Researcher: The target is a STAS domain-containing protein from an Omnitrophica bacterium.

Target sequence: MSSENSKFDQESRVEDGIVIWEVNGALRQDNLGDLKKKLGKLLHEGHHYFIFDFEGLNALDSQGIGFFISALREIRSRNGRMVLIRVDAKFAALFELTLLNRVFEMFTDLETAKKSFGPVKDKEPV

Starting minibinder: MSEKELFSSAEKVLSALFESQGLSLSDKMLNRLKKEAKKIETDDEYLEFLVEFFKKYKKAAKKEQKQ

A model of the two together, with the target as the first chain:
Amino acid sequence: MSSENSKFDQESRVEDGIVIWEVNGALRQDNLGDLKKKLGKLLHEGHHYFIFDFEGLNALDSQGIGFFISALREIRSRNGRMVLIRVDAKFAALFELTLLNRVFEMFTDLETAKKSFGPVKDKEPV
Amino acid sequence: MSEKELFSSAEKVLSALFESQGLSLSDKMLNRLKKEAKKIETDDEYLEFLVEFFKKYKKAAKKEQKQ
Repeated sequence: MSSENSKFDQESRVEDGIVIWEVNGALRQDNLGDLKKKLGKLLHEGHHYFIFDFEGLNALDSQGIGFFISALREIRSRNGRMVLIRVDAKFAALFELTLLNRVFEMFTDLETAKKSFGPVKDKEPV
Repeated sequence: MSEKELFSSAEKVLSALFESQGLSLSDKMLNRLKKEAKKIETDDEYLEFLVEFFKKYKKAAKKEQKQ
């Protein structure tokens, strides 16, 4: 049985100095290499502010959770910020059980998340 | 954040990460997890702990599974 409707894809764009990164489908180990590589390139290019949009995400296993944990660490090590938006209730419940809800900043929508970065696009001081 | 809550949550995350690699946390690693989790005082430290513990002990878990 194929999970074609759960095929993973992702794309990103920059709005107001923030990388808006959409993740869709089922995030599995096979997809992590490309995500890690793209994150590294974006950080190297000077992008330090990220919003991951989970609206299209149908499945997230422990490997995918590991990616977001590591991504948050890398982004914060460069005085950046990572937030998640439109996190489905099943993922939010998992985050609560593991205390990741205290580590991941989450907002319901893009505009609220963008406002949380403020009007200045400078790096947050350490 | 209570010491017991942090240990329980870290155990859940790390067990899932190890299982996804075909590995499990041994009793020795669980004891180390408990001891090291006592040092966590902030959310940032929790994040760092998860990453570093998994990296550090993944090799040890692989060795024990093959034995």

Modeller: Every structure and outcome here is computed rather than measured.

Researcher: Should Ser20Gly go into the affinity-maturation round?

Modeller: Yes, it is predicted to boost binding, and it is carried forward. Ser20, in the binder's first helix, hydrogen-bonds to target Ser62 and rests against Gln63. Glycine only grazes them, but binder Leu17 trades its packing on Ser62 for a backbone hydrogen bond to Gln63. Removing the side chain may let the helix settle closer.

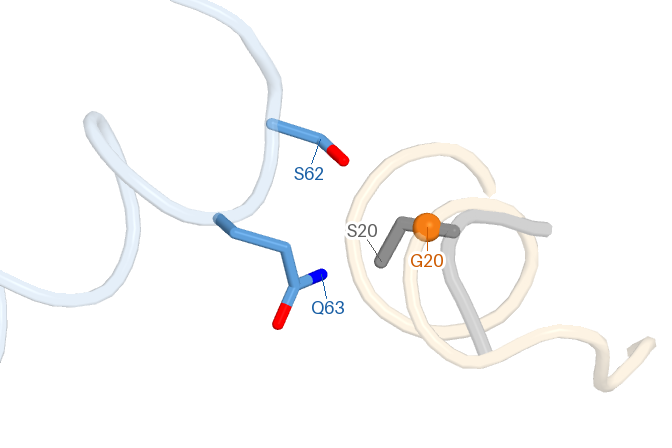
Ser20Gly beside target Ser62 and Gln63, with the old side chain gray, the new one orange and target residues blue. In every panel, a dashed line is a polar contact in that particular model; a bond that most other predictions lack is treated as absent in the text.

Researcher: Does Gly20Tyr make this a weaker binder?

Modeller: Yes, much weaker in the prediction, so glycine stays. The mutant has no reliable placement on the target. A large ring probably crowds the spot where glycine skims target Ser62 and Gln63.

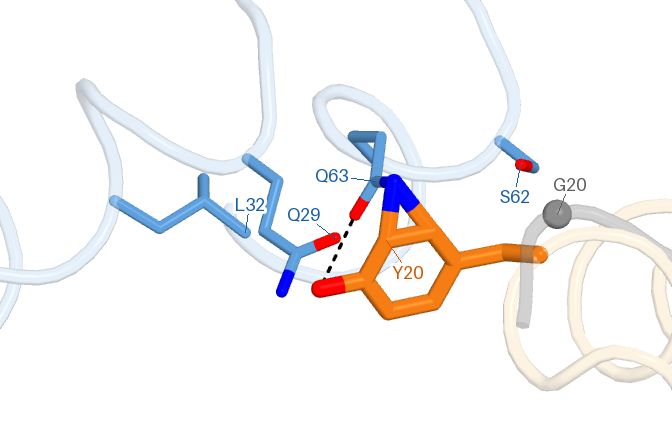
Gly20Tyr with target Gln29, Leu32, Ser62 and Gln63.

Researcher: If the binder carried Glu48Met, would binding get stronger?

Modeller: No, it is expected to weaken, and we keep glutamate. Glu48, in the binder's third helix, forms a salt bridge with target Arg73. The mutant's position is uncertain, but neutral methionine cannot supply that charge pairing, which may explain the loss.

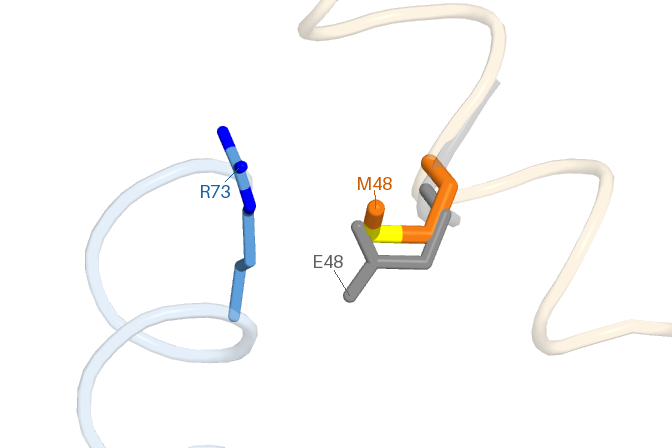
Glu48Met beside target Arg73.

Researcher: I only have budget for variants that improve binding. Does Ser9Gly qualify?

Modeller: It qualifies; predicted binding goes up, and it joins the best design so far. Ser9, in the binder's first helix, presses against target Thr98 and Leu99, whereas glycine just brushes those and Leu97. Glycine usually costs helix stability, so I infer that the extra room outweighs that cost.

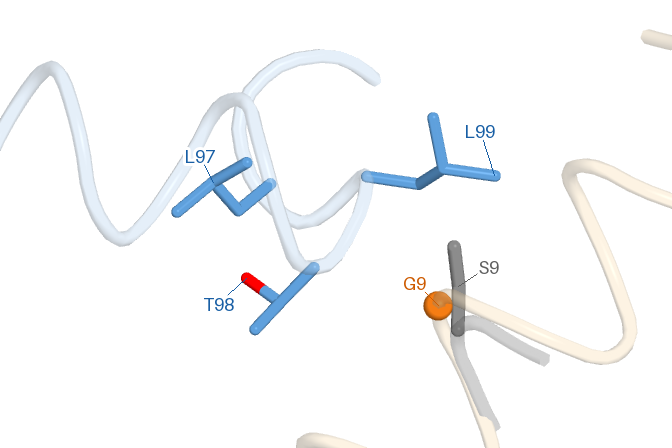
Ser9Gly with target Leu97, Thr98 and Leu99.

Researcher: Is Gln21Ser worth including in affinity maturation?

Modeller: No, it is predicted to undermine binding badly, so it is dropped. Binder Gln21, on the first helix, hydrogen-bonds to target Gln63. Serine may be too short to reach, though the mutant cannot be docked with confidence.

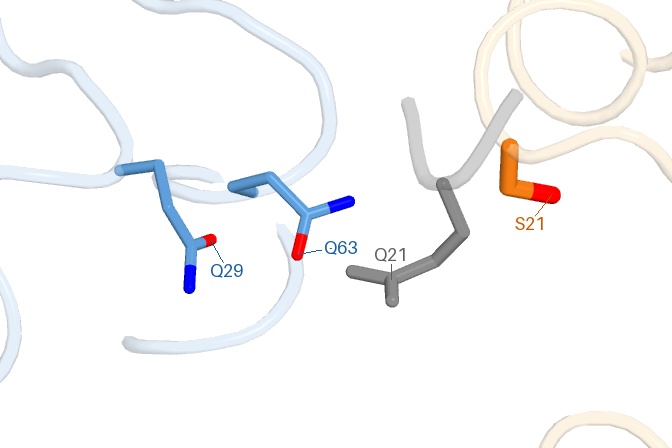
Gln21Ser laid onto the earlier design's pose, with target Gln29 and Gln63.

Researcher: Does Leu17Phe/Leu47Ile/Glu48Asn/Lys55Ile weaken the binder?

Modeller: Yes, sharply in the model, and none of it is kept. Beforehand, binder Leu17 contacts target Ser62 and Gln63, Leu47 nestles against Ile69, Leu72 and Arg73, and Glu48 pairs with Arg73. Replacing binder Lys55 removes a positive charge near that arginine, which might help alone. But the mutant has no trustworthy pose, and no single mutation can be blamed.

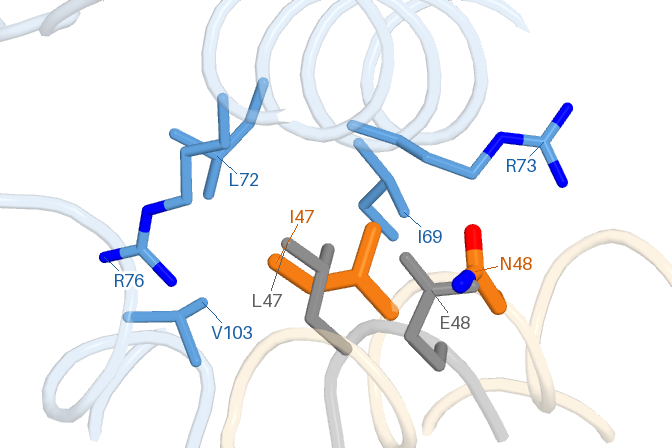
Leu47Ile and Glu48Asn with target Ile69, Leu72, Arg73, Arg76 and Val103.

Researcher: Would Ala16Pro/Gly20Phe/Asp44Glu/Glu48Ala strengthen binding?

Modeller: No, computed binding weakens instead, so the best design so far stands. In the binder, Pro16 loses alanine's backbone hydrogen bond to target Ser62, and Ala48 loses the salt bridge to Arg73. Glu44 preserves the bridge to target Arg76, and Phe20 finds packing against Gln29 and Gln63. The lost bonds, or proline distorting the helix, could outweigh that packing, but these effects can't be separated.

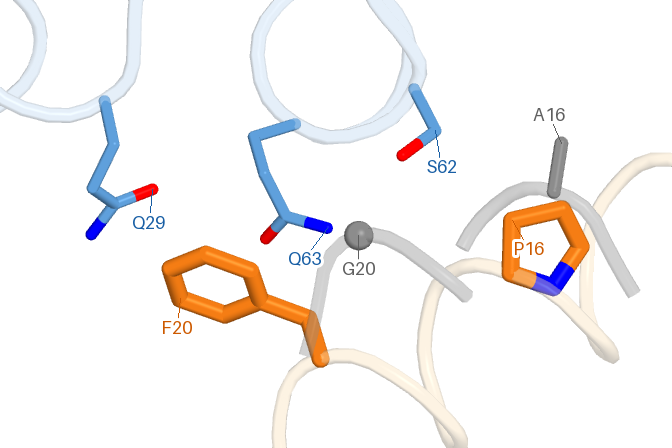
Gly20Phe and Ala16Pro with target Gln29, Ser62 and Gln63.

Researcher: On my improvements-only budget, does Leu47Tyr qualify?

Modeller: It doesn't; predicted binding drops steeply, and leucine stays. Binder Leu47 fits against target Ile69, Leu72 and Arg73. Tyrosine's longer, rigid side chain and polar tip probably suit that largely greasy patch poorly, although the mutant's placement is unresolved.

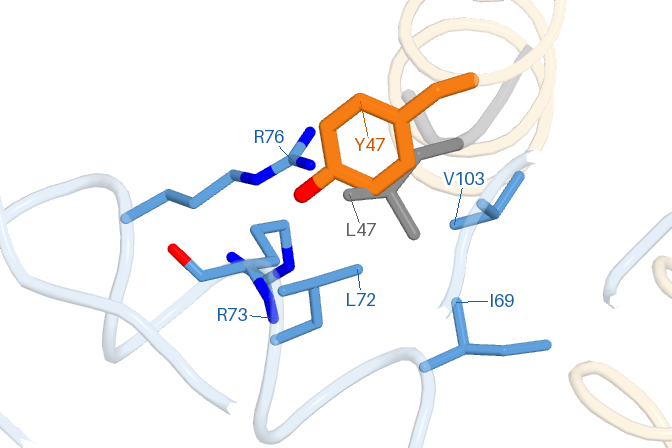
Leu47Tyr with target Ile69, Leu72, Arg73, Arg76 and Val103.

Researcher: Should Glu5Phe go into the maturation round?

Modeller: No, it is expected to hurt binding, so we leave it out. At this position early in the binder's first helix, both glutamate and phenylalanine make only glancing contact with target Leu99. The contacts don't explain the decline.

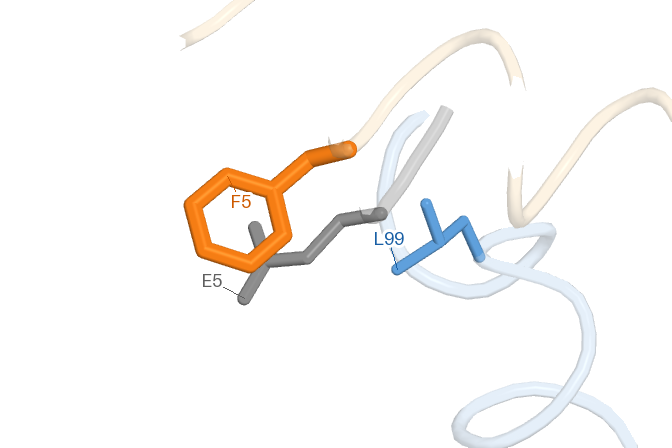
Glu5Phe near target Leu99.

Researcher: Does Asp43Asn make the binder weaker?

Modeller: No, predicted binding is about unchanged, and aspartate stays for now. Asp43, in the binder's third helix, lies against target Arg102. Asparagine keeps that packing and adds a hydrogen bond to the arginine's backbone, suggesting that a negative charge is dispensable here.

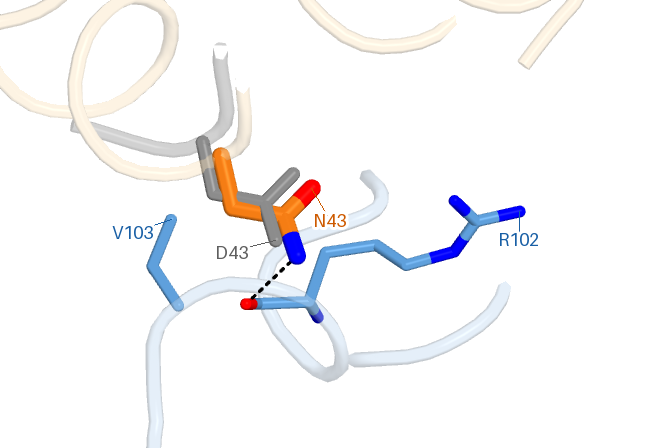
Asp43Asn with target Arg102 and Val103.

Researcher: With Ala16Met, would binding get stronger?

Modeller: Yes, the model has it strengthening, and this becomes the best design so far. Binder Met16 retains alanine's backbone hydrogen bond to target Ser62 and also reaches Ile65 and Leu94. Binder Gly20 gains a backbone hydrogen bond to target Gln63. The flexible, nonpolar side chain likely covers hydrophobic surface that alanine is too short to touch.

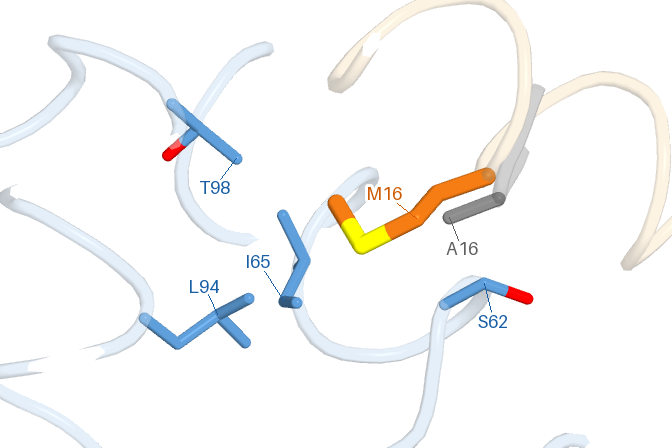
Ala16Met with target Ser62, Ile65, Leu94 and Thr98.

Researcher: Does Gly9Ser/Met16Ala/Gly20Ser/Leu30Lys earn a place in my budget?

Modeller: It doesn't; expected binding falls a long way, so it is set aside. The binder's Ser9 again presses on target Thr98 and Leu99, Ala16 gives up Ile65 and Leu94, and Ser20 touches Gln63 without glycine's backbone hydrogen bond. Binder Lys12 and Val13 also lose their packing on target Leu97 and Leu100, respectively. Undoing the earlier gains plausibly accounts for this, although Leu30Lys, with no steady target contact, could contribute through the fold.

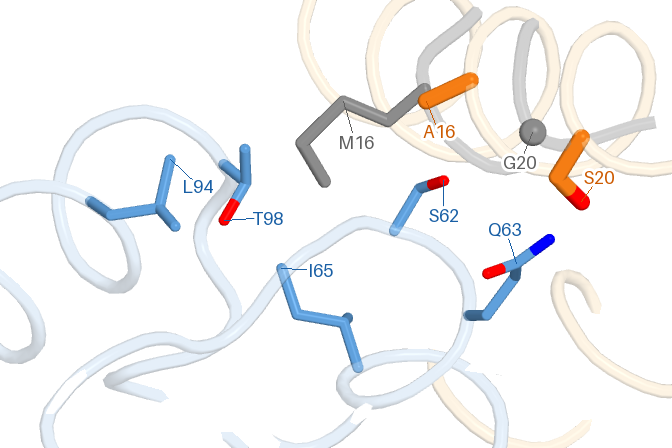
Met16Ala and Gly20Ser with target Ser62, Gln63, Ile65, Leu94 and Thr98.

Researcher: Should Arg32Gln/Asp44Glu/Glu48Asp/Glu52Asp go into affinity maturation?

Modeller: Yes, the set is predicted to improve binding and is carried forward whole. The binder's shorter acids at 48 and 52 keep their salt bridges to target Arg73. Its Glu44 loses the bridge to target Arg76, while its Leu47 gains packing there. Position 32, in the second helix, has no lasting target contact either way. The third helix may sit more snugly, but no one mutation can take the credit.

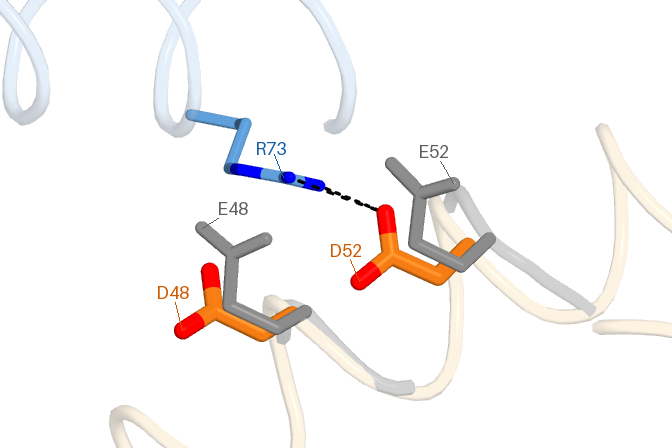
Glu48Asp and Glu52Asp beside target Arg73.

Researcher: Does Gln21Lys make it a weaker binder?

Modeller: Yes, far weaker by prediction, so glutamine remains. The mutant has no dependable pose. Binder Gln21 only skims target Gln63 at this stage, so the contacts don't explain a loss this large. Since short serine and long lysine both fare badly, the amide itself may matter.

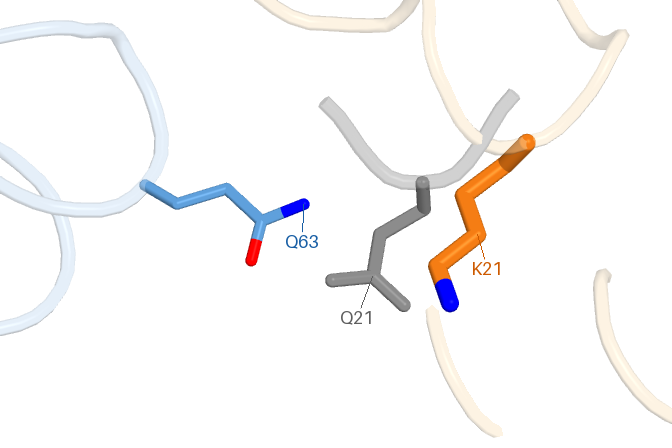
Gln21Lys laid onto the earlier design's pose, beside target Gln63.

Researcher: If the binder carried Leu6Val/Ser15Thr/Asp43Pro/Phe49Leu, would it bind more strongly?

Modeller: Yes, modelled binding strengthens, making this the best design so far. Binder Pro43 rests on target Arg102 as aspartate does, and proline is often comfortable at the start of a helix. Position 6 still only grazes target Leu99, while 15 and 49 make no steady contact.

Elsewhere in the binder, Glu5 gains a salt bridge to target Arg102, Gln21 regains its hydrogen bond to Gln63, and Leu47 shifts from Arg76 and Val103 toward Ile69. Binder Asp48 loses some packing on Arg73 but keeps its bridge. The gain may come from this resettling, and belongs to the set as a whole.

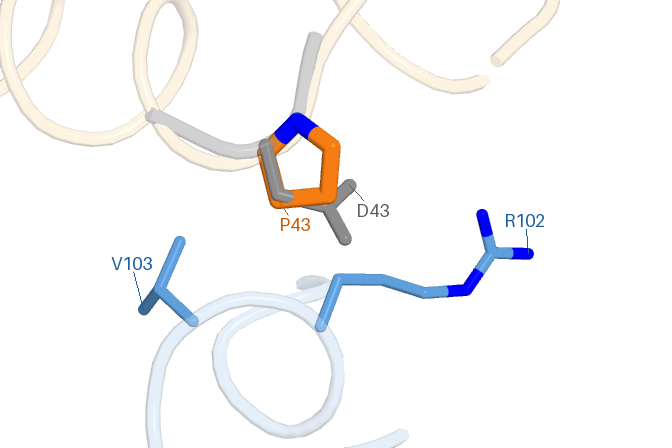
Asp43Pro with target Arg102 and Val103.

Researcher: Does Asp52Asn qualify as an improvement worth paying for?

Modeller: It doesn't; predicted binding is essentially flat, so aspartate stays. Binder Asn52 replaces the salt bridge to target Arg73 with a hydrogen bond. That may suffice because binder Asp48 still offers the arginine a negative charge.

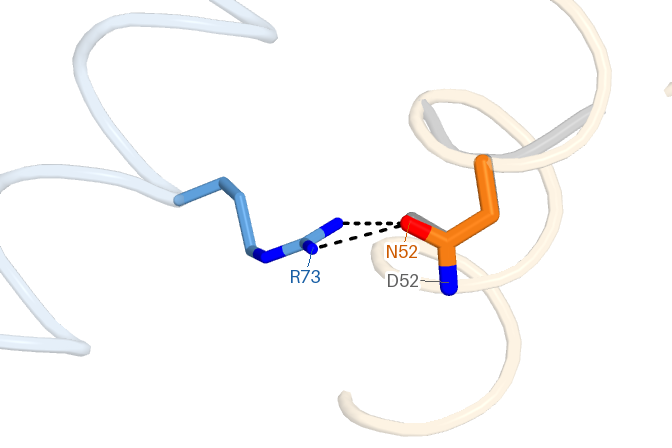
Asp52Asn beside target Arg73.

Researcher: Which design is best overall?

Modeller: The one carrying Leu6Val/Ser9Gly/Ser15Thr/Ala16Met/Ser20Gly/Arg32Gln/Asp43Pro/Asp44Glu/Glu48Asp/Phe49Leu/Glu52Asp. It is predicted to bind far better than the starting design, with a confidently modelled interface.

Final sequence: MSEKEVFSGAEKVLTMLFEGQGLSLSDKMLNQLKKEAKKIETPEEYLDLLVDFFKKYKKAAKKEQKQ

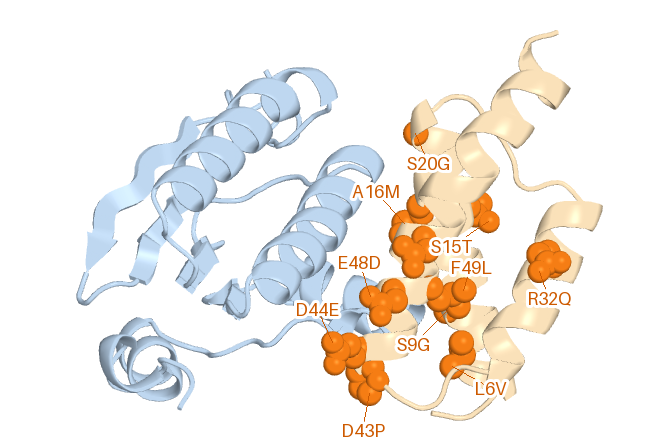
The whole final complex, with the target pale blue, the binder pale orange and side chains that differ from the start as orange spheres.

Researcher: What does this target want from a binder?

Modeller: Along the binder's first helix, the predictions favor glycine at 9 and 20, where it passes close to target Thr98 and Leu99 and to Ser62 and Gln63. They favor methionine at 16 to reach target Ile65, glutamine at 21 facing Gln63, and glutamate at 5 near Arg102.

On the third helix, they favor leucine at 47 against target Ile69, Leu72 and Arg73, and an acid at 48 to pair with Arg73. Position 52 accepts aspartate or asparagine, and 43 needs no charge. Binder Met1, Val13, Tyr46 and Val51 also carry the modelled interface, with Tyr46 hydrogen-bonding to the backbone of target Thr98, though their alternatives are untested.

The predictions argue against aromatic rings at binder positions 5, 20 and 47, serine or lysine at 21, and giving up the negative charge at 48.